# Designing a minibinder against a DUF721 domain-containing protein

Target, a DUF721 domain-containing protein: MAREPEKIGGLIAGYLDKLGFSSRLGKQEAVLHWSEIVGPRIAQETQAVRIDGDTLVVKVTQAAWRQQLSFLKGELLAKLDSKLEKGCIKDIRFI

Starting binder: MSEEERRRRIRRLARRYLRELIREIRRLRRRGEEDEEGIAEALLRRVKSPQEFLRENGIDPEDEEEVLNEFLRALLELAEDYEDVPVEEAELQ

Predicted starting complex, target first:
């Protein structure tokens, strides 16, 4: 099997993991990739802004969406679990 | 300082830190350092931690817990440009 050349991204990730940032970095992936995880319709009306403990804080552009998103919270958490480490994010707070 | 100004400053610091990481990785490879694990170990000894770097630049992550998160998030985002770049082809910016 041919070996692939080592990549900068992988080396950086390995370094950060050795520093003990694995859990913290996993949670930050939710913020960075929120739009990809939830899809364009939801992403258009929301912005993931930070992690607060185990809770993802999401800003909602229109108040009308807040009720709909609260109804969808379980589905959104399932999408996060499927794209990230399972159980990494335990709740979503819409602000 | 506004939240936007702080975010921009943290992103600039993350870019500087990333440049240093890439520079050290290339130095280690030129010296014959072997695998991904060995390079990560060497970086722990040769590069300031994110906390030390931030503190040195006037931002104490112990006083502002979210600062470290923002820094690491910016670093990850910037490093995506290098996700598939071999060490030998990386260019400092």

All structures came from computer models, and their binding effects were predicted, not measured.

## The binder's tail and helical face

The first design put tyrosine in place of both Pro86 and Val87 in the binder's C-terminal tail, and it was predicted to bind about as tightly as the start. Val87 had rested against the target's Ile8 and shared a backbone hydrogen bond with its Glu6, whereas neither tyrosine found a lasting partner. New contacts, from binder Ala40 to target Tyr15 and from binder Arg73 to the backbone of target Val49, may have compensated. The starting binder remained the working design.

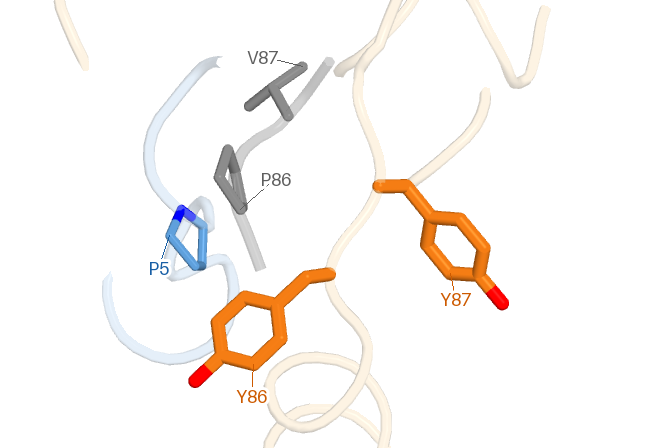
Tyrosines (orange) in place of Pro86 and Val87 (gray) near target Pro5 (blue), with the old binder overlaid on the new pose. Only one of the repeated predictions is pictured each time, with dashes for its possible hydrogen bonds; some don't hold up in repeat predictions, and the text doesn't count them.

Phenylalanine in place of Leu68, on helix 4, left predicted binding much the same. The ring lay against the target's Phe21 and Arg24 just as leucine had, so the extra bulk reached no new partner, and binder Arg73 and Leu76 lost contact with target Leu32. Leucine stayed.

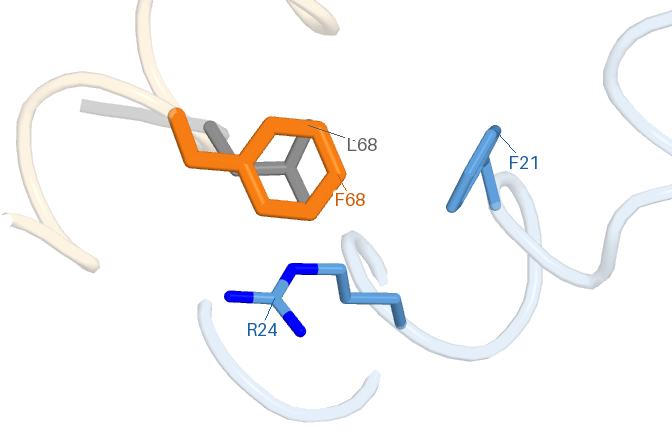
Phenylalanine in place of Leu68 beside target Phe21 and Arg24, with the old binder overlaid on the new pose.

With alanine in place of Glu36 on helix 2, the binder was predicted to bind more tightly. Glutamate had leaned on the target's Leu11, which alanine only grazed, and the salt bridge from binder Arg29 to target Glu6 disappeared. These losses do not explain the gain, although removing a negative charge near the target's nonpolar Leu11 and acidic Glu6 may have helped. This became the working design.

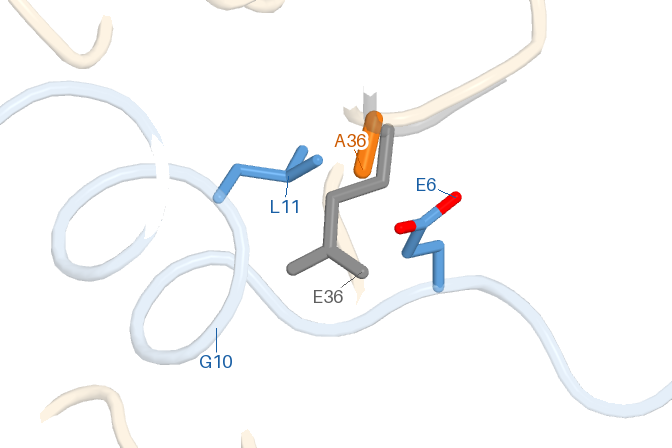
Alanine in place of Glu36 near target Glu6, Gly10 and Leu11.

Tyrosine in place of both Arg29 on helix 1 and Arg73 on helix 4 gave a design predicted to bind more weakly. Tyr29 made closer contact with the target's Glu6 than arginine had. Arg73 had hydrogen-bonded to target Gln28 and reached target Val31, while Tyr73 met only target Leu32, and binder Glu80 lost its hydrogen bond to target His33. The missing polar contacts were a plausible cause, though the two changes could not be separated. Both were dropped.

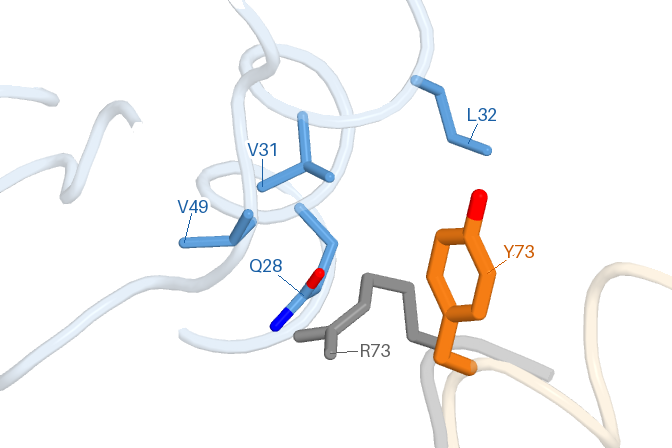
Tyrosine in place of Arg73 among target Gln28, Val31, Leu32 and Val49.

## Around the target's Tyr15 and Arg24

Isoleucine in place of Ser49, in the loop before helix 3, was predicted to make the binder bind far more weakly. Serine had only brushed the target's Tyr15 and Leu19, yet the variant could not be placed reliably on the target. Serine often caps the start of a helix with its hydroxyl, which isoleucine cannot do, so the cost may have fallen on the binder's own fold. Serine was retained.

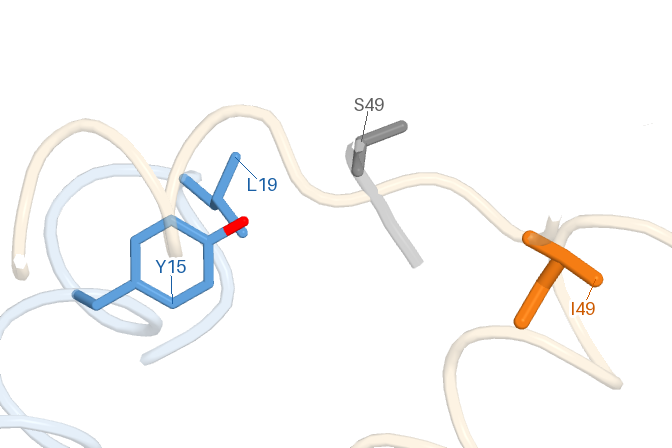
Isoleucine in place of Ser49 near target Tyr15 and Leu19, with the variant overlaid on the earlier pose.

The next design carried aspartate in place of Glu34, in the loop after helix 1, and glutamine in place of Leu68. It was predicted to bind more weakly. Glu34 had been only a marginal neighbor of target Glu6, and aspartate had no stable partner. Gln68 traded leucine's nonpolar contact with target Phe21 for a hydrogen bond to target Arg24, while binder Asn69 lost its own bond to that arginine. Glutamine may thus have merely displaced an existing interaction. Neither change was kept.

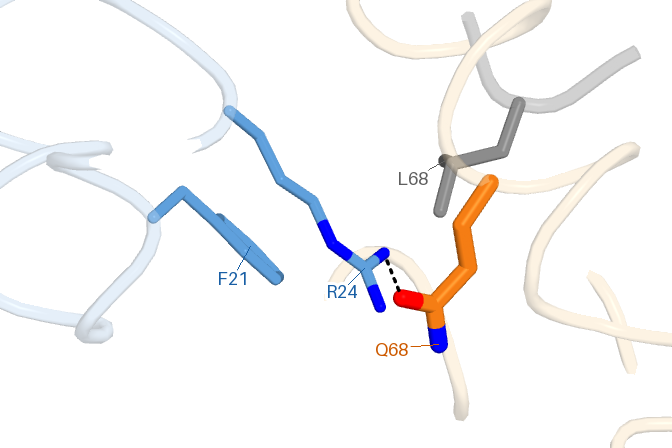
Glutamine in place of Leu68 beside target Phe21 and Arg24.

Isoleucine in place of Ala40, on helix 2, made little difference to predicted binding. Alanine had contacted the target's Lys18, and the larger side chain also covered its Gly14 and Tyr15. Binder Glu41, however, no longer lay against that lysine, which may have offset the wider coverage. The working design was unchanged.

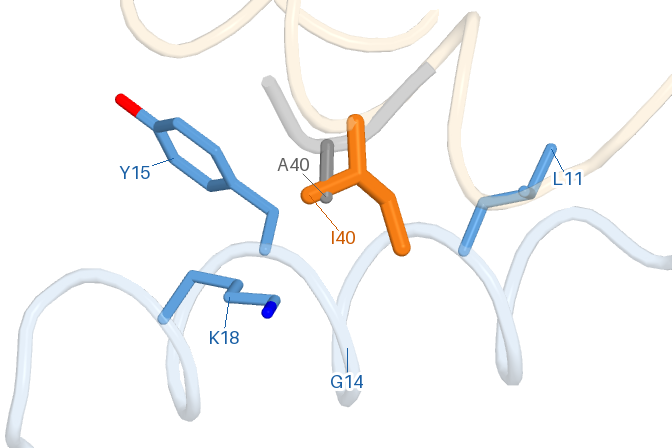
Isoleucine in place of Ala40 facing target Leu11, Gly14, Tyr15 and Lys18.

A design with aspartate in place of Asn69 and tyrosine in place of Arg73, both on helix 4, was predicted to bind more weakly. Asp69 turned a hydrogen bond with target Arg24 into a salt bridge but gave up contact with target Gln28. Tyr73 touched the target's Gln28 and Leu32 without reproducing arginine's hydrogen bond, and binder Val87 lost its backbone bond to target Glu6. Suspicion fell on Tyr73, which had now appeared in two unfavorable pairs. The design was set aside.

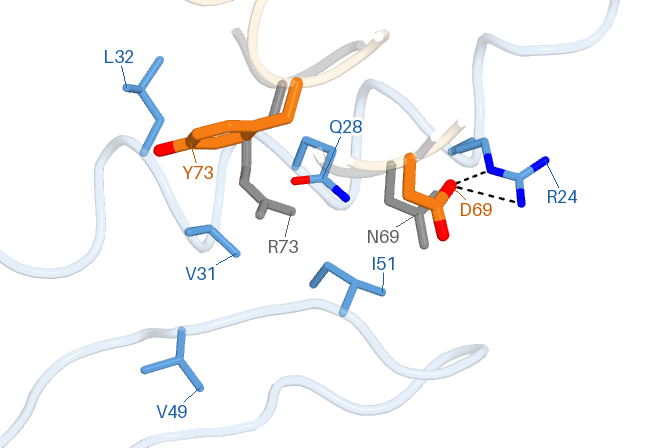
Aspartate in place of Asn69 and tyrosine in place of Arg73 near target Arg24, Gln28, Val31 and Leu32.

## Helices 2 and 4 and the adjoining loop

Lysine went in place of both Ile39 on helix 2 and Arg73 on helix 4, and the result was predicted to bind far more weakly. Lys39 kept isoleucine's contact with target Leu11 and added a salt bridge to target Glu6, but Lys73 scarcely reached the target's Gln28 and Val31. Binder Tyr82, Val85 and Val87 also lost their backbone hydrogen bonds to target Gly9, Ile8 and Glu6. Whichever lysine was responsible, the salt bridge apparently could not make up for a loosened tail. Both changes were discarded.

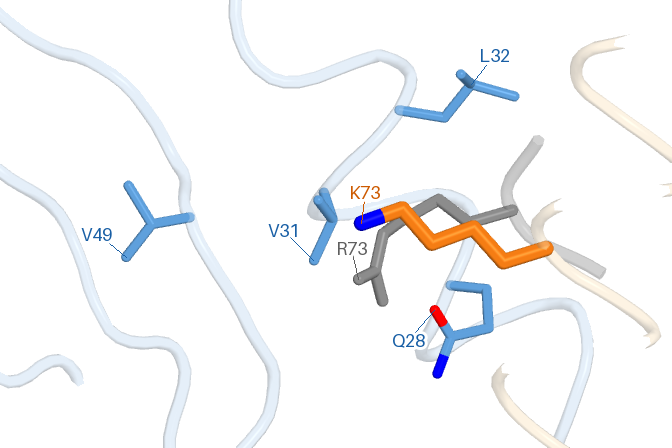
Lysine in place of Arg73 near target Gln28, Val31, Leu32 and Val49.

With proline in place of Leu76, the binder was predicted to bind far more weakly. In the working design, leucine had made only light contact with the target's Leu25, Glu29 and Leu32, and the variant yielded no trustworthy bound arrangement. Proline lacks the backbone amide hydrogen that a helix relies on, so it probably disrupted helix 4 and the interface residues along it. Leucine stayed.

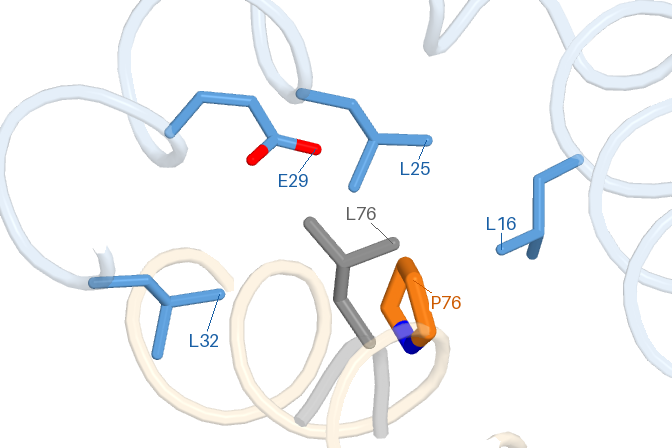
Proline in place of Leu76 near target Leu16, Leu25, Glu29 and Leu32, with the variant overlaid on the earlier pose.

Isoleucine in place of Leu44, on helix 2, left predicted binding essentially level. Both isomers sat against the target's Tyr15, Lys18 and Leu19, suggesting that this patch accepted an aliphatic side chain of that size with either branching pattern. The change was not carried forward.

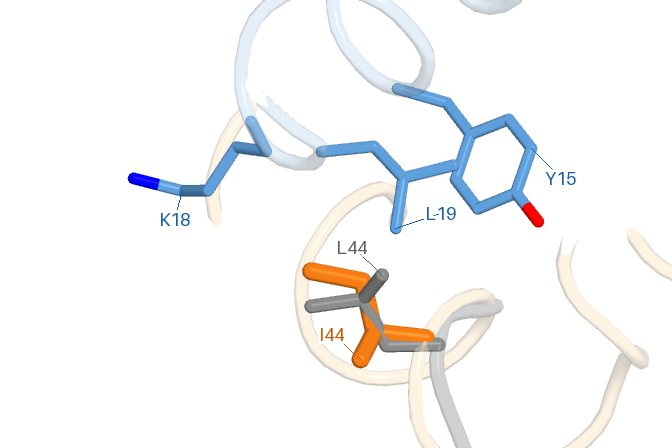
Isoleucine in place of Leu44 beside target Tyr15, Lys18 and Leu19.

Aspartate in place of Glu83, in the loop after helix 4, gave a design predicted to bind about as tightly as the working design. Either acid only skimmed the target's Lys7 and Gly9, so shortening the side chain while keeping its charge probably disturbed little. Glutamate remained.

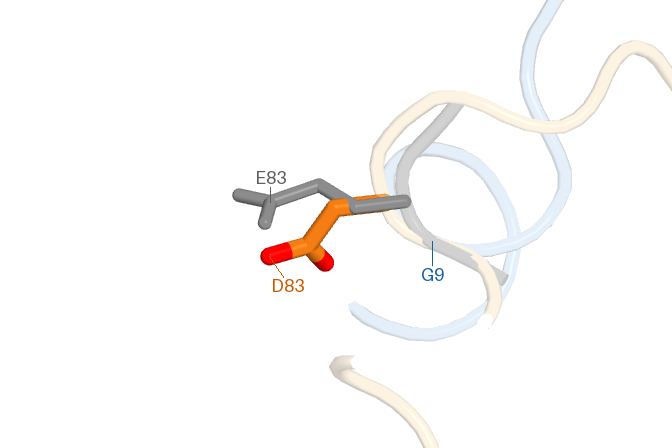
Aspartate in place of Glu83 near target Gly9.

Glycine in place of Glu65 came together with histidine in place of Asn69, and this design was predicted to bind far more weakly. Glu65 had held no consistent contact, whereas Asn69 had hydrogen-bonded to target Arg24 and touched target Gln28. The variant's position on the target was too uncertain to interpret. Glycine may have destabilized helix 4, or the histidine ring may have fitted poorly. Neither was adopted.

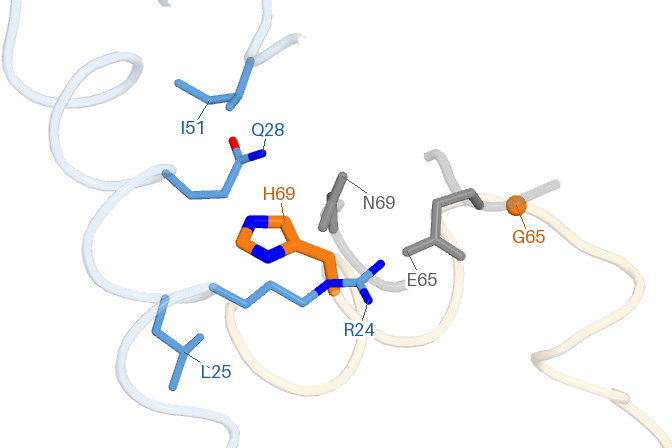
Glycine in place of Glu65 and histidine in place of Asn69, with target Arg24, Leu25, Gln28 and Ile51.

On its own, aspartate in place of Asn69 was predicted to make the binder bind more tightly. Similar to asparagine in size, it preserved the contact with target Gln28 while replacing the hydrogen bond to target Arg24 with a salt bridge. Binder Leu68 also regained contact with that arginine. Matching its positive charge likely drove the gain, and the comparison showed that Tyr73 had been the liability in the earlier pairing with Asp69. The working design now held Ala36 and Asp69.

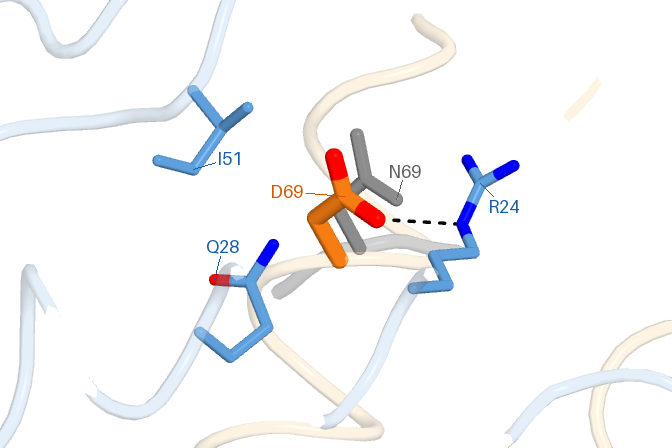
Aspartate in place of Asn69 near target Arg24, Gln28 and Ile51.

## Along the target's N-terminal segment

Isoleucine in place of Ala40 returned alongside alanine in place of Glu56 on helix 3, and the design was predicted to bind more tightly. Ile40 again extended contact from the target's Lys18 to its Tyr15 and Gly14, where the absent side chain leaves room. Position 56 engaged the target neither before nor after. Since Ile40 alone had been neutral, the contacts did not explain the gain, which might have involved alanine's preference for helices or the presence of Asp69. Both changes entered the working design.

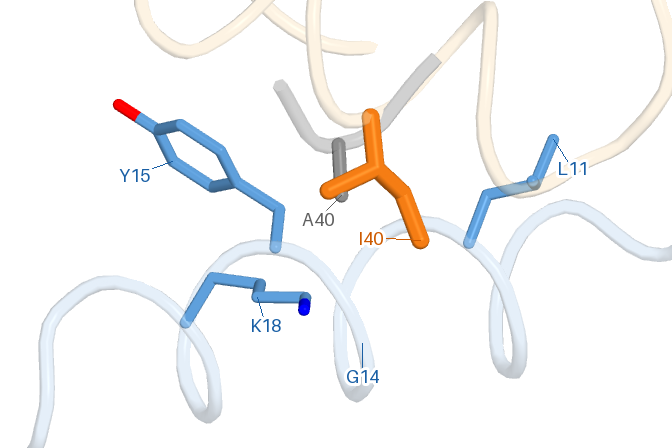
Isoleucine in place of Ala40 alongside target Leu11, Gly14, Tyr15 and Lys18.

On helix 1, phenylalanine in place of Leu18 and methionine in place of Leu21 produced a binder predicted to bind more tightly. Leu18 had hardly reached the target's Ile12, but the ring met both that residue and target Ile8. Flexible Met21 kept the contact with target Tyr15 and also reached target Ile12. Elsewhere, binder Glu34 formed a salt bridge with target Arg3, although binder Arg29 came near the same positive charge. Fuller burial of the isoleucines probably helped, with neither change tested alone. Both were carried forward.

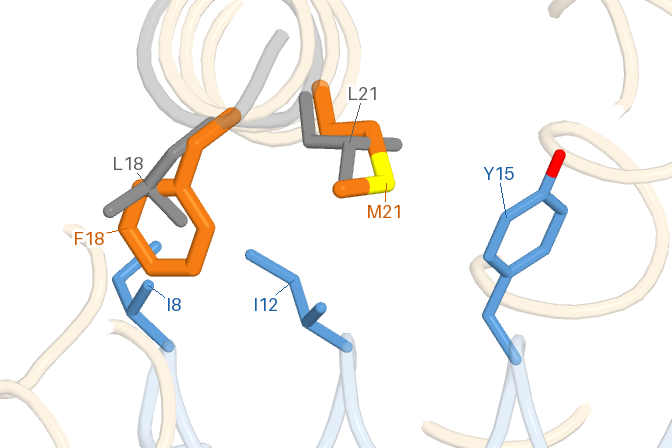
Phenylalanine in place of Leu18 and methionine in place of Leu21 near target Ile8, Ile12 and Tyr15.

With alanine in place of Pro50 on helix 3 and asparagine in place of Glu80 on helix 4, the design was predicted to bind far more weakly. Proline had contacted the target's Leu19 and Phe21, and alanine kept only the latter. Asn80 removed a negative charge near target Glu29 but lost the hydrogen bond to target His33, while binder Asp69 and Leu76 slipped from target Gln28. Either change could have caused the drop, and neither was kept.

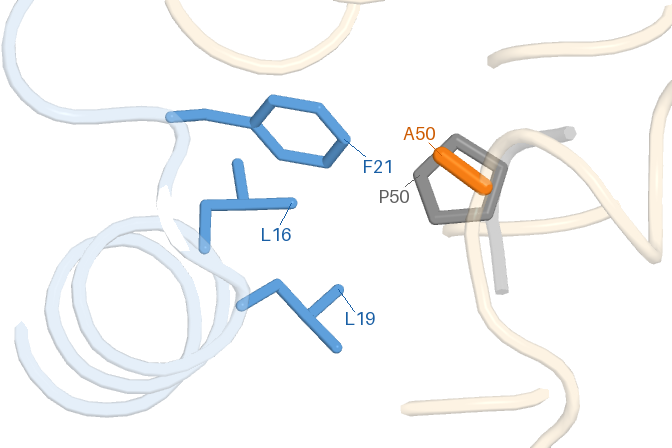
Alanine in place of Pro50 near target Leu16, Leu19 and Phe21.

Glycine in place of Pro86, in the tail, gave a binder predicted to bind more weakly. Proline had by now settled against the target's Pro5 and Lys7, and glycine held neither. Binder Phe18 also lost target Ile8, and binder Glu34 lost its salt bridge to target Arg3. Tyrosine had been tolerated here in the first design, when proline's contacts were slight, so the cost may have reflected those newer contacts or glycine's flexibility. Proline stayed.

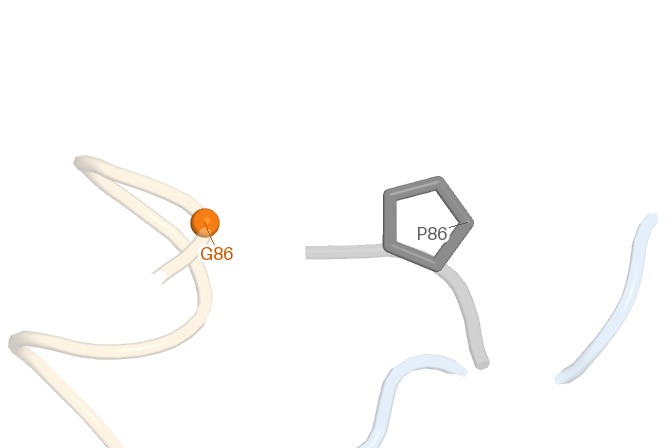
Glycine in place of Pro86, with the old binder overlaid on the new pose and no target residue near enough to draw.

## The whole interface

The best design carried phenylalanine in place of Leu18, methionine in place of Leu21, alanine in place of Glu36 and Glu56, isoleucine in place of Ala40, and aspartate in place of Asn69. It was predicted to bind far more tightly than the start, with a confidently modelled interface.

Final binder: MSEEERRRRIRRLARRYFREMIREIRRLRRRGEEDAEGIIEALLRRVKSPQEFLRANGIDPEDEEEVLDEFLRALLELAEDYEDVPVEEAELQ

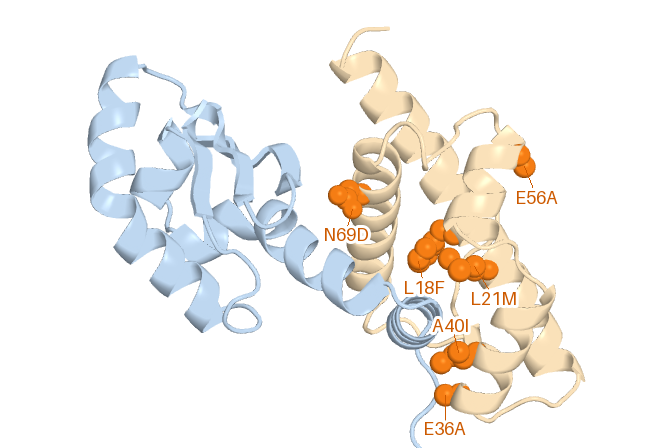
The final complex, with the target pale blue, the binder pale orange and side chains that differ from the start as orange spheres.

The predictions favored broad nonpolar coverage of the target from Ile8 to Phe21. Binder Phe18, Met21, Ile22 and Ile25 covered the target's Ile8 and Ile12, while binder Ile39, Ile40, Leu43, Leu44 and Pro50 continued over its Leu11, Tyr15, Leu19 and Phe21. At binder position 36, small, neutral alanine was preferred to glutamate.

On helix 4, they favored an acid at position 69 facing target Arg24 and arginine at 73 hydrogen-bonding to target Gln28, amid leucines at 68, 72, 75 and 76. Binder Tyr82, Val85 and Val87 held the target's N-terminal segment through backbone hydrogen bonds, with proline preferred to glycine at 86.

The changes to avoid, by these predictions, were proline at 76, isoleucine at 49, tyrosine at 73 and glycine at 86. Lysines at 39 and 73, Gly65 with His69, Ala50 with Asn80, and Asp34 with Gln68 were disfavored as pairs, without either member being isolated. Even positions with little target contact could matter greatly, probably because they maintained the binder's shape.